Let's begin with a tryptophan, on a loop of the F5/8 type C domain of mouse lactadherin. That domain was our target, and the tryptophan shared the site with other aromatic side chains and a few charged ones. The binder was a nanobody. Every structure and binding effect here was predicted by computer, and none was measured in a laboratory.

The target sequence: CSEPLGLKNNTIPDSQMSASSSYKTWNLRAFGWYPHLGRLDNQGKINAWTAQSNSAKEWLQVDLGTQRQVTGIITQGARDFGHIQYVASYKVAHSDDGVQWTVYEEQGSSKVFQGNLDNNSHKKNIFEKPFMARYVRVLPVSWHNRITLRLELLGC

The starting nanobody: EVQLVESGGGLVQPGRSLTLSCAASGFTVSVAAMGWYRQAPGKQRELVAAIYADGTYYADSVKGRFTISRDNAKNSIYLQMNSLRPEDTALYYCAASESFLDKDYWGQGTQVTVSS

A model of the two together, with the target as the first chain:
Amino acid sequence: CSEPLGLKNNTIPDSQMSASSSYKTWNLRAFGWYPHLGRLDNQGKINAWTAQSNSAKEWLQVDLGTQRQVTGIITQGARDFGHIQYVASYKVAHSDDGVQWTVYEEQGSSKVFQGNLDNNSHKKNIFEKPFMARYVRVLPVSWHNRITLRLELLGC
Amino acid sequence: EVQLVESGGGLVQPGRSLTLSCAASGFTVSVAAMGWYRQAPGKQRELVAAIYADGTYYADSVKGRFTISRDNAKNSIYLQMNSLRPEDTALYYCAASESFLDKDYWGQGTQVTVSS
Repeated sequence: CSEPLGLKNNTIPDSQMSASSSYKTWNLRAFGWYPHLGRLDNQGKINAWTAQSNSAKEWLQVDLGTQRQVTGIITQGARDFGHIQYVASYKVAHSDDGVQWTVYEEQGSSKVFQGNLDNNSHKKNIFEKPFMARYVRVLPVSWHNRITLRLELLGC
Repeated sequence: EVQLVESGGGLVQPGRSLTLSCAASGFTVSVAAMGWYRQAPGKQRELVAAIYADGTYYADSVKGRFTISRDNAKNSIYLQMNSLRPEDTALYYCAASESFLDKDYWGQGTQVTVSS
């Protein structure tokens, strides 16, 4: 199954999206690129999650509310000040309790997925080995300009 | 090249009004976070007002007296300053923020002096 799990349509509430950090222009709360904005096809000038720093320690997390089968992911970048910004590659981690995390693997090693190449195109990645999890994290590996994401999770 | 050019400063009496203008070139003001900072002698530069997307910000010291606005046709932002007080005396700077370089752009400033 490859049905949207509820980011784009807001079935997953804002309170279930979190991140390691959020970029805020001039440190102003009203100008923040918060995790709950990181929903696929979100529109507006501040319409995505952007991490505070460009570091592989950053992450975006979705709490699915219950354990779900996760079969894929769709990612998107964004634009700020006219500049495109996106995650170019990433790993996925998952958890049942939000504390102990398993990095998704294929062929015996951590899978690094190809991400986006522009600010707005969808990039779909299918997990060869779907997993059951309540929590999913996207772990950026490389990026263009800023770590910036909009996403949807796919499953059943 | 990004350039920000302020105008409209001057000497005014307390209680009067003044409008500052900032003309931008090298980018479109509607896609940027834009704002006004001020620096009084011996003090740190402070953010007075900002506009980005549908949101605005005002420092507590100017709420209700100052209004920021944007004119996309003239590629400019403005600061309407009403009920001016001597403590509003400062060099006022137009600023724009770019997250790509984690960089702010600044004009050269326009002086506002509120004095009897």

Numbering runs sequentially along each chain, with no antibody scheme. At the start, residues from the nanobody's framework and all three CDRs gathered around that tryptophan, target W26. CDR1 also lay against target F81, CDR2 met target F31, K45, I46 and D80, and CDR3 reached target Y23, H83 and N145. Each trial mutated the best design so far, which I'll call the parent sequence.

## Trial 1: A53L

Introduced into the parent sequence, A53L produced a loss in predicted binding. Binder A53, in CDR2, had rested against target K45. With leucine there, the nanobody could not be placed reliably. Perhaps the larger side chain did not fit this version of the interface, but there were no dependable contacts to check. The alanine stayed.

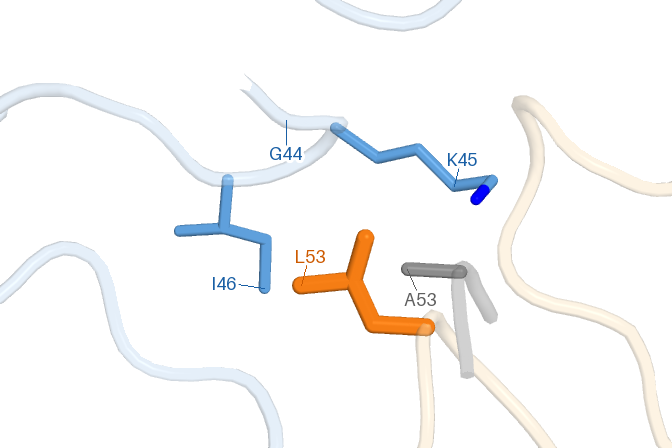
A53L near target G44, K45 and I46, with the old side chain gray, the new one orange and target residues blue. Only one of the repeated predictions is pictured each time, with dashes for its possible hydrogen bonds; a bond that most other predictions lack is treated as absent in the text.

## Trial 2: S97R/F100L/L101T/D102E

For S97R/F100L/L101T/D102E, the prediction was improved binding. Within CDR3, R97 kept the serine's contact with target W26 and added T25. L100 sat against target H83 and N145, as the phenylalanine had, and position 101 made no lasting contact either way.

Binder D102 had only grazed target Y23 and R146, whereas E102 formed a salt bridge with R146, plausibly thanks to glutamate's longer reach. We can't credit any one mutation, and all four were carried forward.

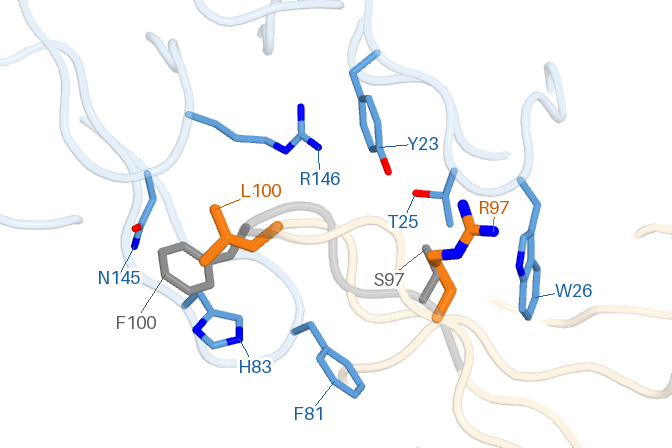
F100L and S97R among target Y23, T25, W26, H83 and N145.

## Trial 3: A32R

Variant A32R showed essentially no change in computed affinity. In CDR1, A32 had leaned on target F81, while the arginine only brushed H83. Binder F27 and E98 also left target F81, but V31 and Y52 moved onto it, so the exchanges may have cancelled out. The mutation was not kept.

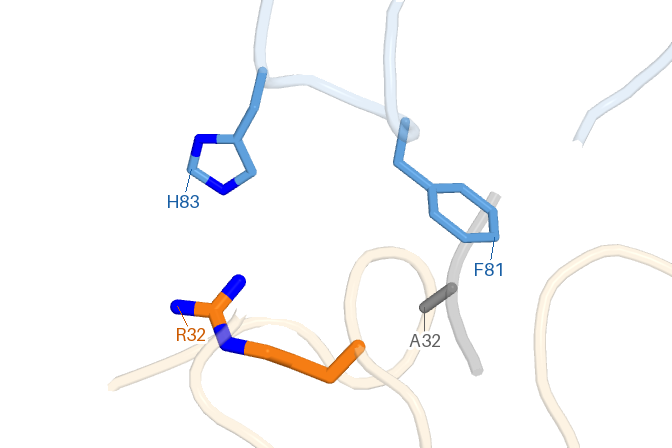
A32R beside target F81 and H83.

## Trial 4: I51F

Next came I51F, which was predicted to bind about as strongly as the parent sequence. Both side chains at this CDR2 position merely skimmed target F31, so the ring apparently found little to grip. Some contacts shifted elsewhere without net benefit, and the isoleucine remained.

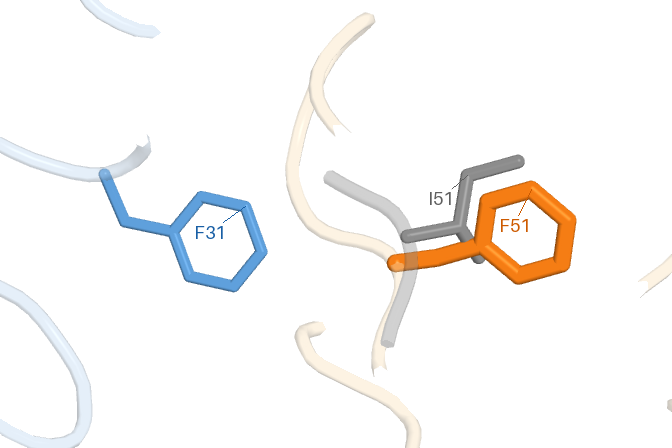
I51F beside target F31.

## Trial 5: G55F

Here's what G55F did: it probably lowered the modelled affinity. The CDR2 glycine had hardly reached target F31, and the phenylalanine settled against both F31 and I46. Meanwhile, the contacts around target F81 were reshuffled, and binder R97 lost target T25. The added hydrophobic contact may have come at the expense of fit elsewhere. The parent sequence stood.

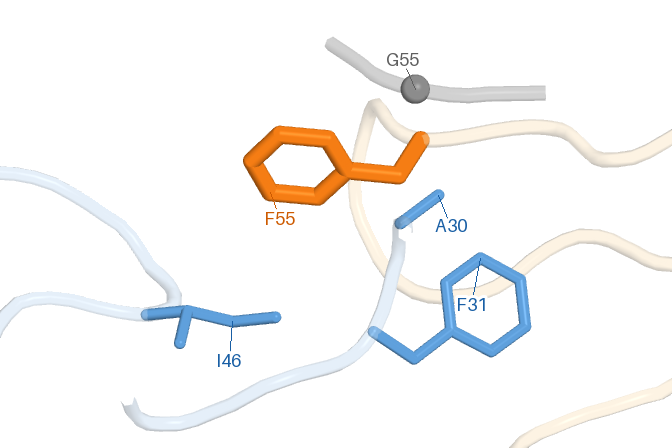
G55F with target A30, F31 and I46.

## Trial 6: E98H

With E98H in place, predicted binding fell sharply. Binder E98, in CDR3, had lain against target F81 and H83 and hydrogen-bonded to H83. The variant had no trustworthy placement, so I can only suggest that a mostly neutral ring was a poor substitute for a flexible acid here. The glutamate was retained.

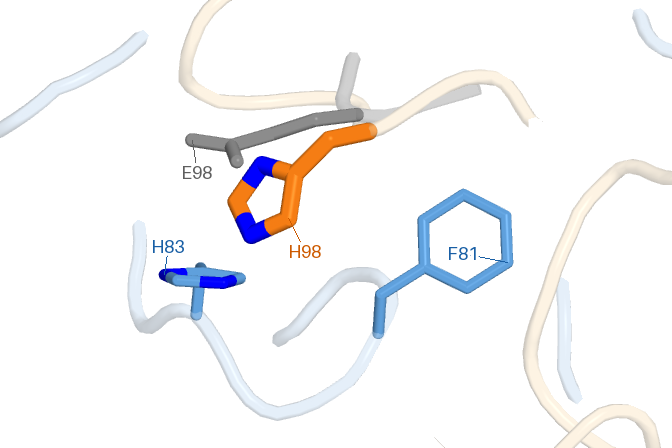
E98H next to target F81 and H83.

## Trial 7: Y52S

Putting Y52S into the parent sequence produced a large loss in computed binding. This CDR2 tyrosine had done two jobs, packing against target F31 and I46 and hydrogen-bonding to target D80. Serine keeps a hydroxyl but lacks the ring and its reach, which may be why no convincing complex emerged. The mutation was dropped.

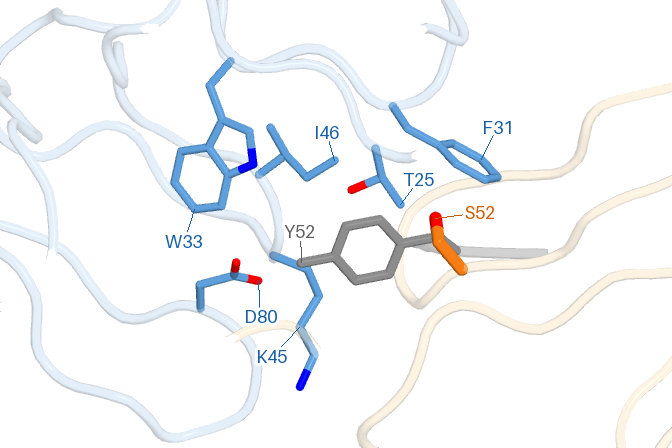
Y52S amid target T25, F31, W33, K45, I46 and D80.

## Trial 8: D104M

The prediction for D104M was essentially unaltered binding. In CDR3, D104 had both touched target W26 and hydrogen-bonded to it, and methionine kept only the packing. New hydrogen bonds, from binder S99 to the target D80 backbone and from binder E102 to target Y23, may have compensated. The parent sequence kept its aspartate.

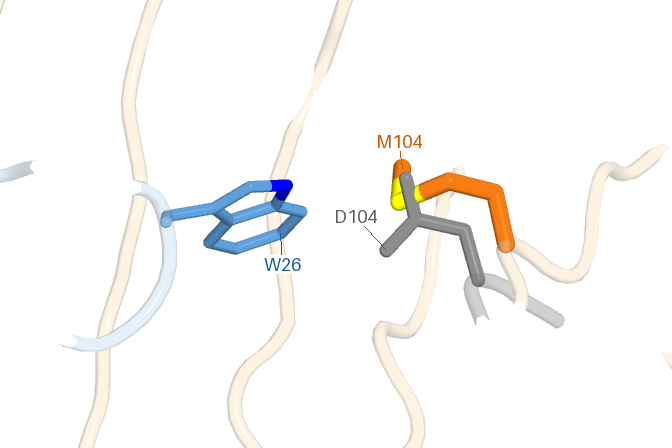
D104M beside target W26.

## Trial 9: Y52L/R97H/L100G/D104N

Variant Y52L/R97H/L100G/D104N showed a large loss in predicted affinity. Binder Y52 had engaged target F31, I46 and D80, binder R97 and D104 had met target W26, and binder L100 had covered target H83 and N145. No reliable arrangement replaced them. Losing the tyrosine was a plausible contributor, given Y52S, but the effects could not be separated. None was kept.

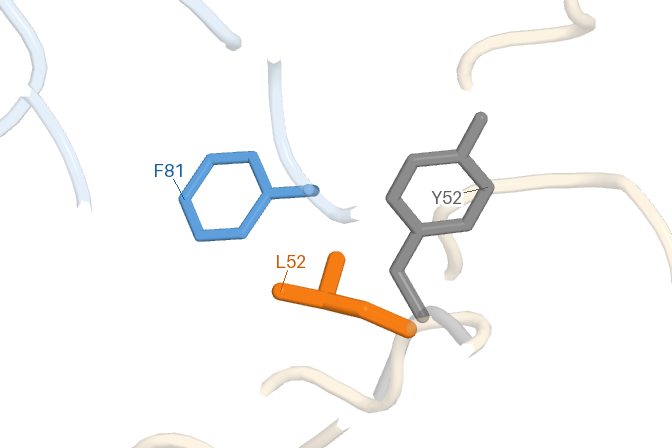
Y52L near target F81, with the old binder laid onto the new pose.

## Trial 10: Y52L/E98D/S99M/L100E

Then came Y52L/E98D/S99M/L100E, expected to bind far more weakly than the parent sequence. It altered binder positions 52 and 98, each already sensitive alone. It also removed the hydroxyl of S99, a hydrogen-bond partner of target D80, and put a charge where L100 had met target H83 and N145. The resulting placement was too uncertain to apportion blame, and the set was discarded.

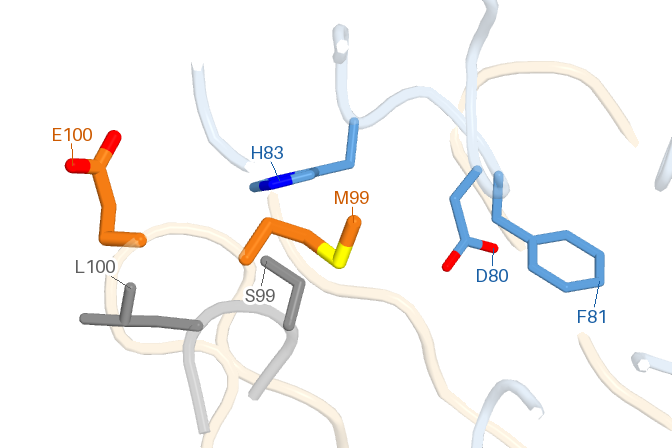
S99M and L100E near target D80, F81 and H83, with the old binder laid onto the new pose.

## Trial 11: G55R

Here's what G55R did: it raised the predicted affinity. Where glycine had scarcely met target F31, arginine lay along F31 and I46 and hydrogen-bonded to the backbone of target A30. Recall that phenylalanine reached the same hydrophobic pair and probably hurt. The difference may have been arginine's flexible stalk and polar tip, which can pack and bond at once. G55R joined the parent sequence.

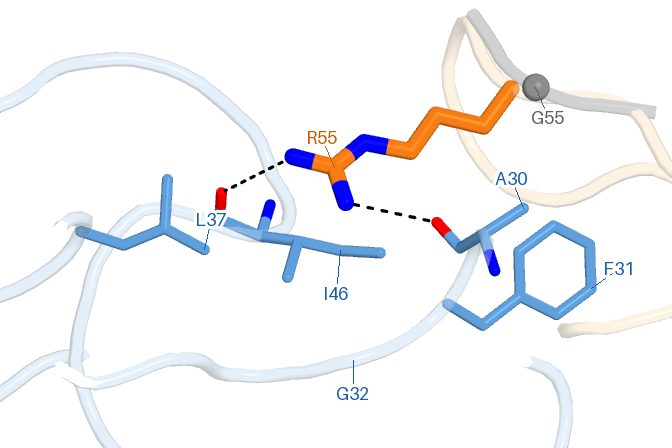
G55R with target A30, F31, G32, L37 and I46.

## Trial 12: A53L

With A53L in the current parent sequence, modelled binding rose. Alanine had touched only target K45, while leucine reached I46 and F81 as well. Next door, binder Y52 gained packing against target T25 and D80 and a hydrogen bond to W33, although binder A32 slipped from target F81 and E98 lost its bond to target H83.

You'll remember that this mutation lowered predicted binding in trial 1. The intervening CDR3 changes, R55, or both presumably let the leucine fit. This time it was carried forward.

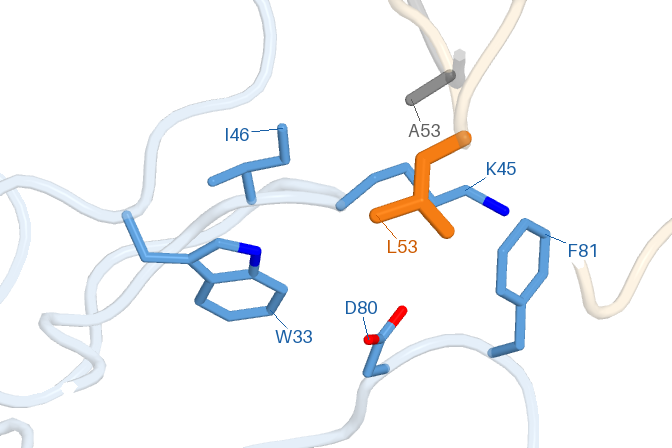
A53L among target W33, K45, I46, D80 and F81.

## Trial 13: A32L/L53E/S99Y/E102F

Introduced together, A32L/L53E/S99Y/E102F produced a large loss in predicted binding. Yet contacts were plentiful: binder L32 settled on target D80 and F81, Y99 spread over target D80, H83, N145 and R146 and bonded to Q85, and F102 added target R146 to Y23.

Binder E53 gained a salt bridge with target K45, but lost I46 and brought its negative charge close to target D80. Binder Y52 also lost packing against target T25, D80 and F81. Repulsion and a disturbed tyrosine may have outweighed the gains, though no mutation was isolated. The set was rejected.

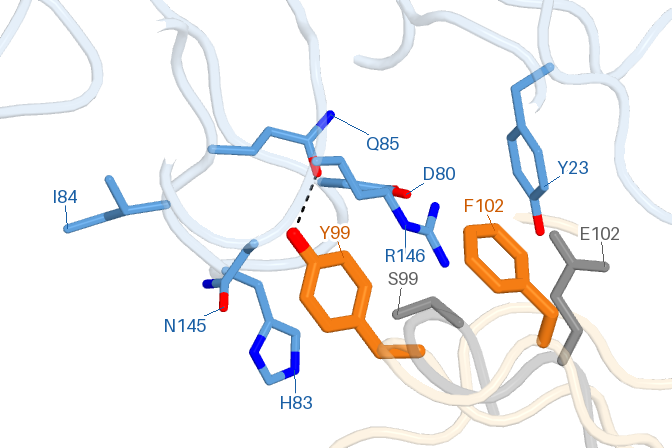
S99Y and E102F with target Y23, D80, H83, Q85, N145 and R146.

## Trial 14: M34V/Y52S/R55L/E102I

Variant M34V/Y52S/R55L/E102I showed a loss in computed affinity. Binder position 34 still only grazed target W26, and 102 still touched target Y23. Of the tyrosine's broad network, however, S52 kept only target F31, while L55 held target F31 and I46 without the bond to A30. Those CDR2 losses seemed the likeliest cause, despite a new salt bridge from binder D54 to target K45. The parent sequence was unchanged.

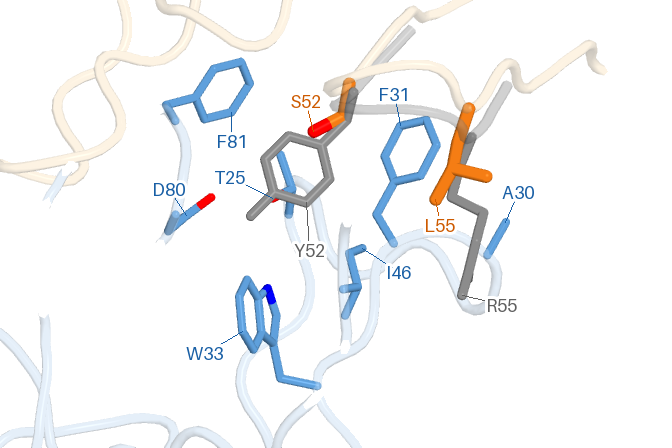
Y52S and R55L among target T25, A30, F31, W33, I46, D80 and F81.

## What the target favored

The overall best design came from trial 12 and carried A53L/G55R/S97R/F100L/L101T/D102E. It was predicted to bind far better than the start, with moderate confidence in the modelled interface.

Its sequence: EVQLVESGGGLVQPGRSLTLSCAASGFTVSVAAMGWYRQAPGKQRELVAAIYLDRTYYADSVKGRFTISRDNAKNSIYLQMNSLRPEDTALYYCAARESLTEKDYWGQGTQVTVSS

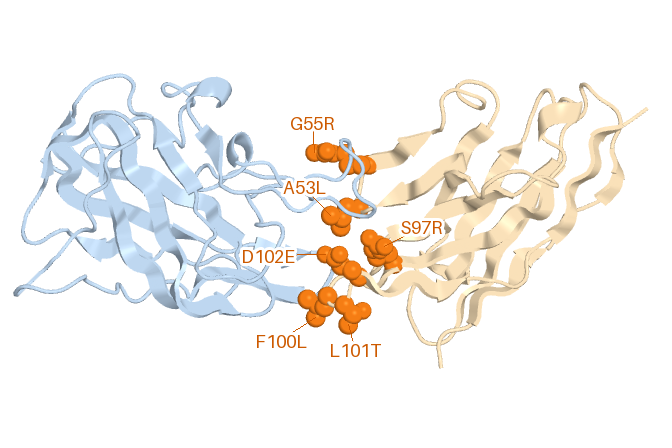
The whole final complex, with the target pale blue, the binder pale orange and side chains that differ from the start as orange spheres.

So what should you take away? The predictions favored an interface built around CDR2. That meant tyrosine at binder position 52, packing against target F31, I46 and F81 while bonding to W33 and D80, and arginine at 55, combining packing with a backbone hydrogen bond. Hydrophobic leucine suited 53, but only in the later background.

In CDR3, they favored glutamate over histidine at 98, although the final contacts did not explain why. R97, L100 and E102 were favored as part of a group, ending up against target W26, H83 and Y23 respectively. Beside target W26, binder position 104 tolerated either aspartate or methionine.

The predictions argued against shrinking binder Y52, probably against phenylalanine at 55, and more tentatively against an acid at 53, near target D80. Extra contacts alone were no promise of better predicted binding.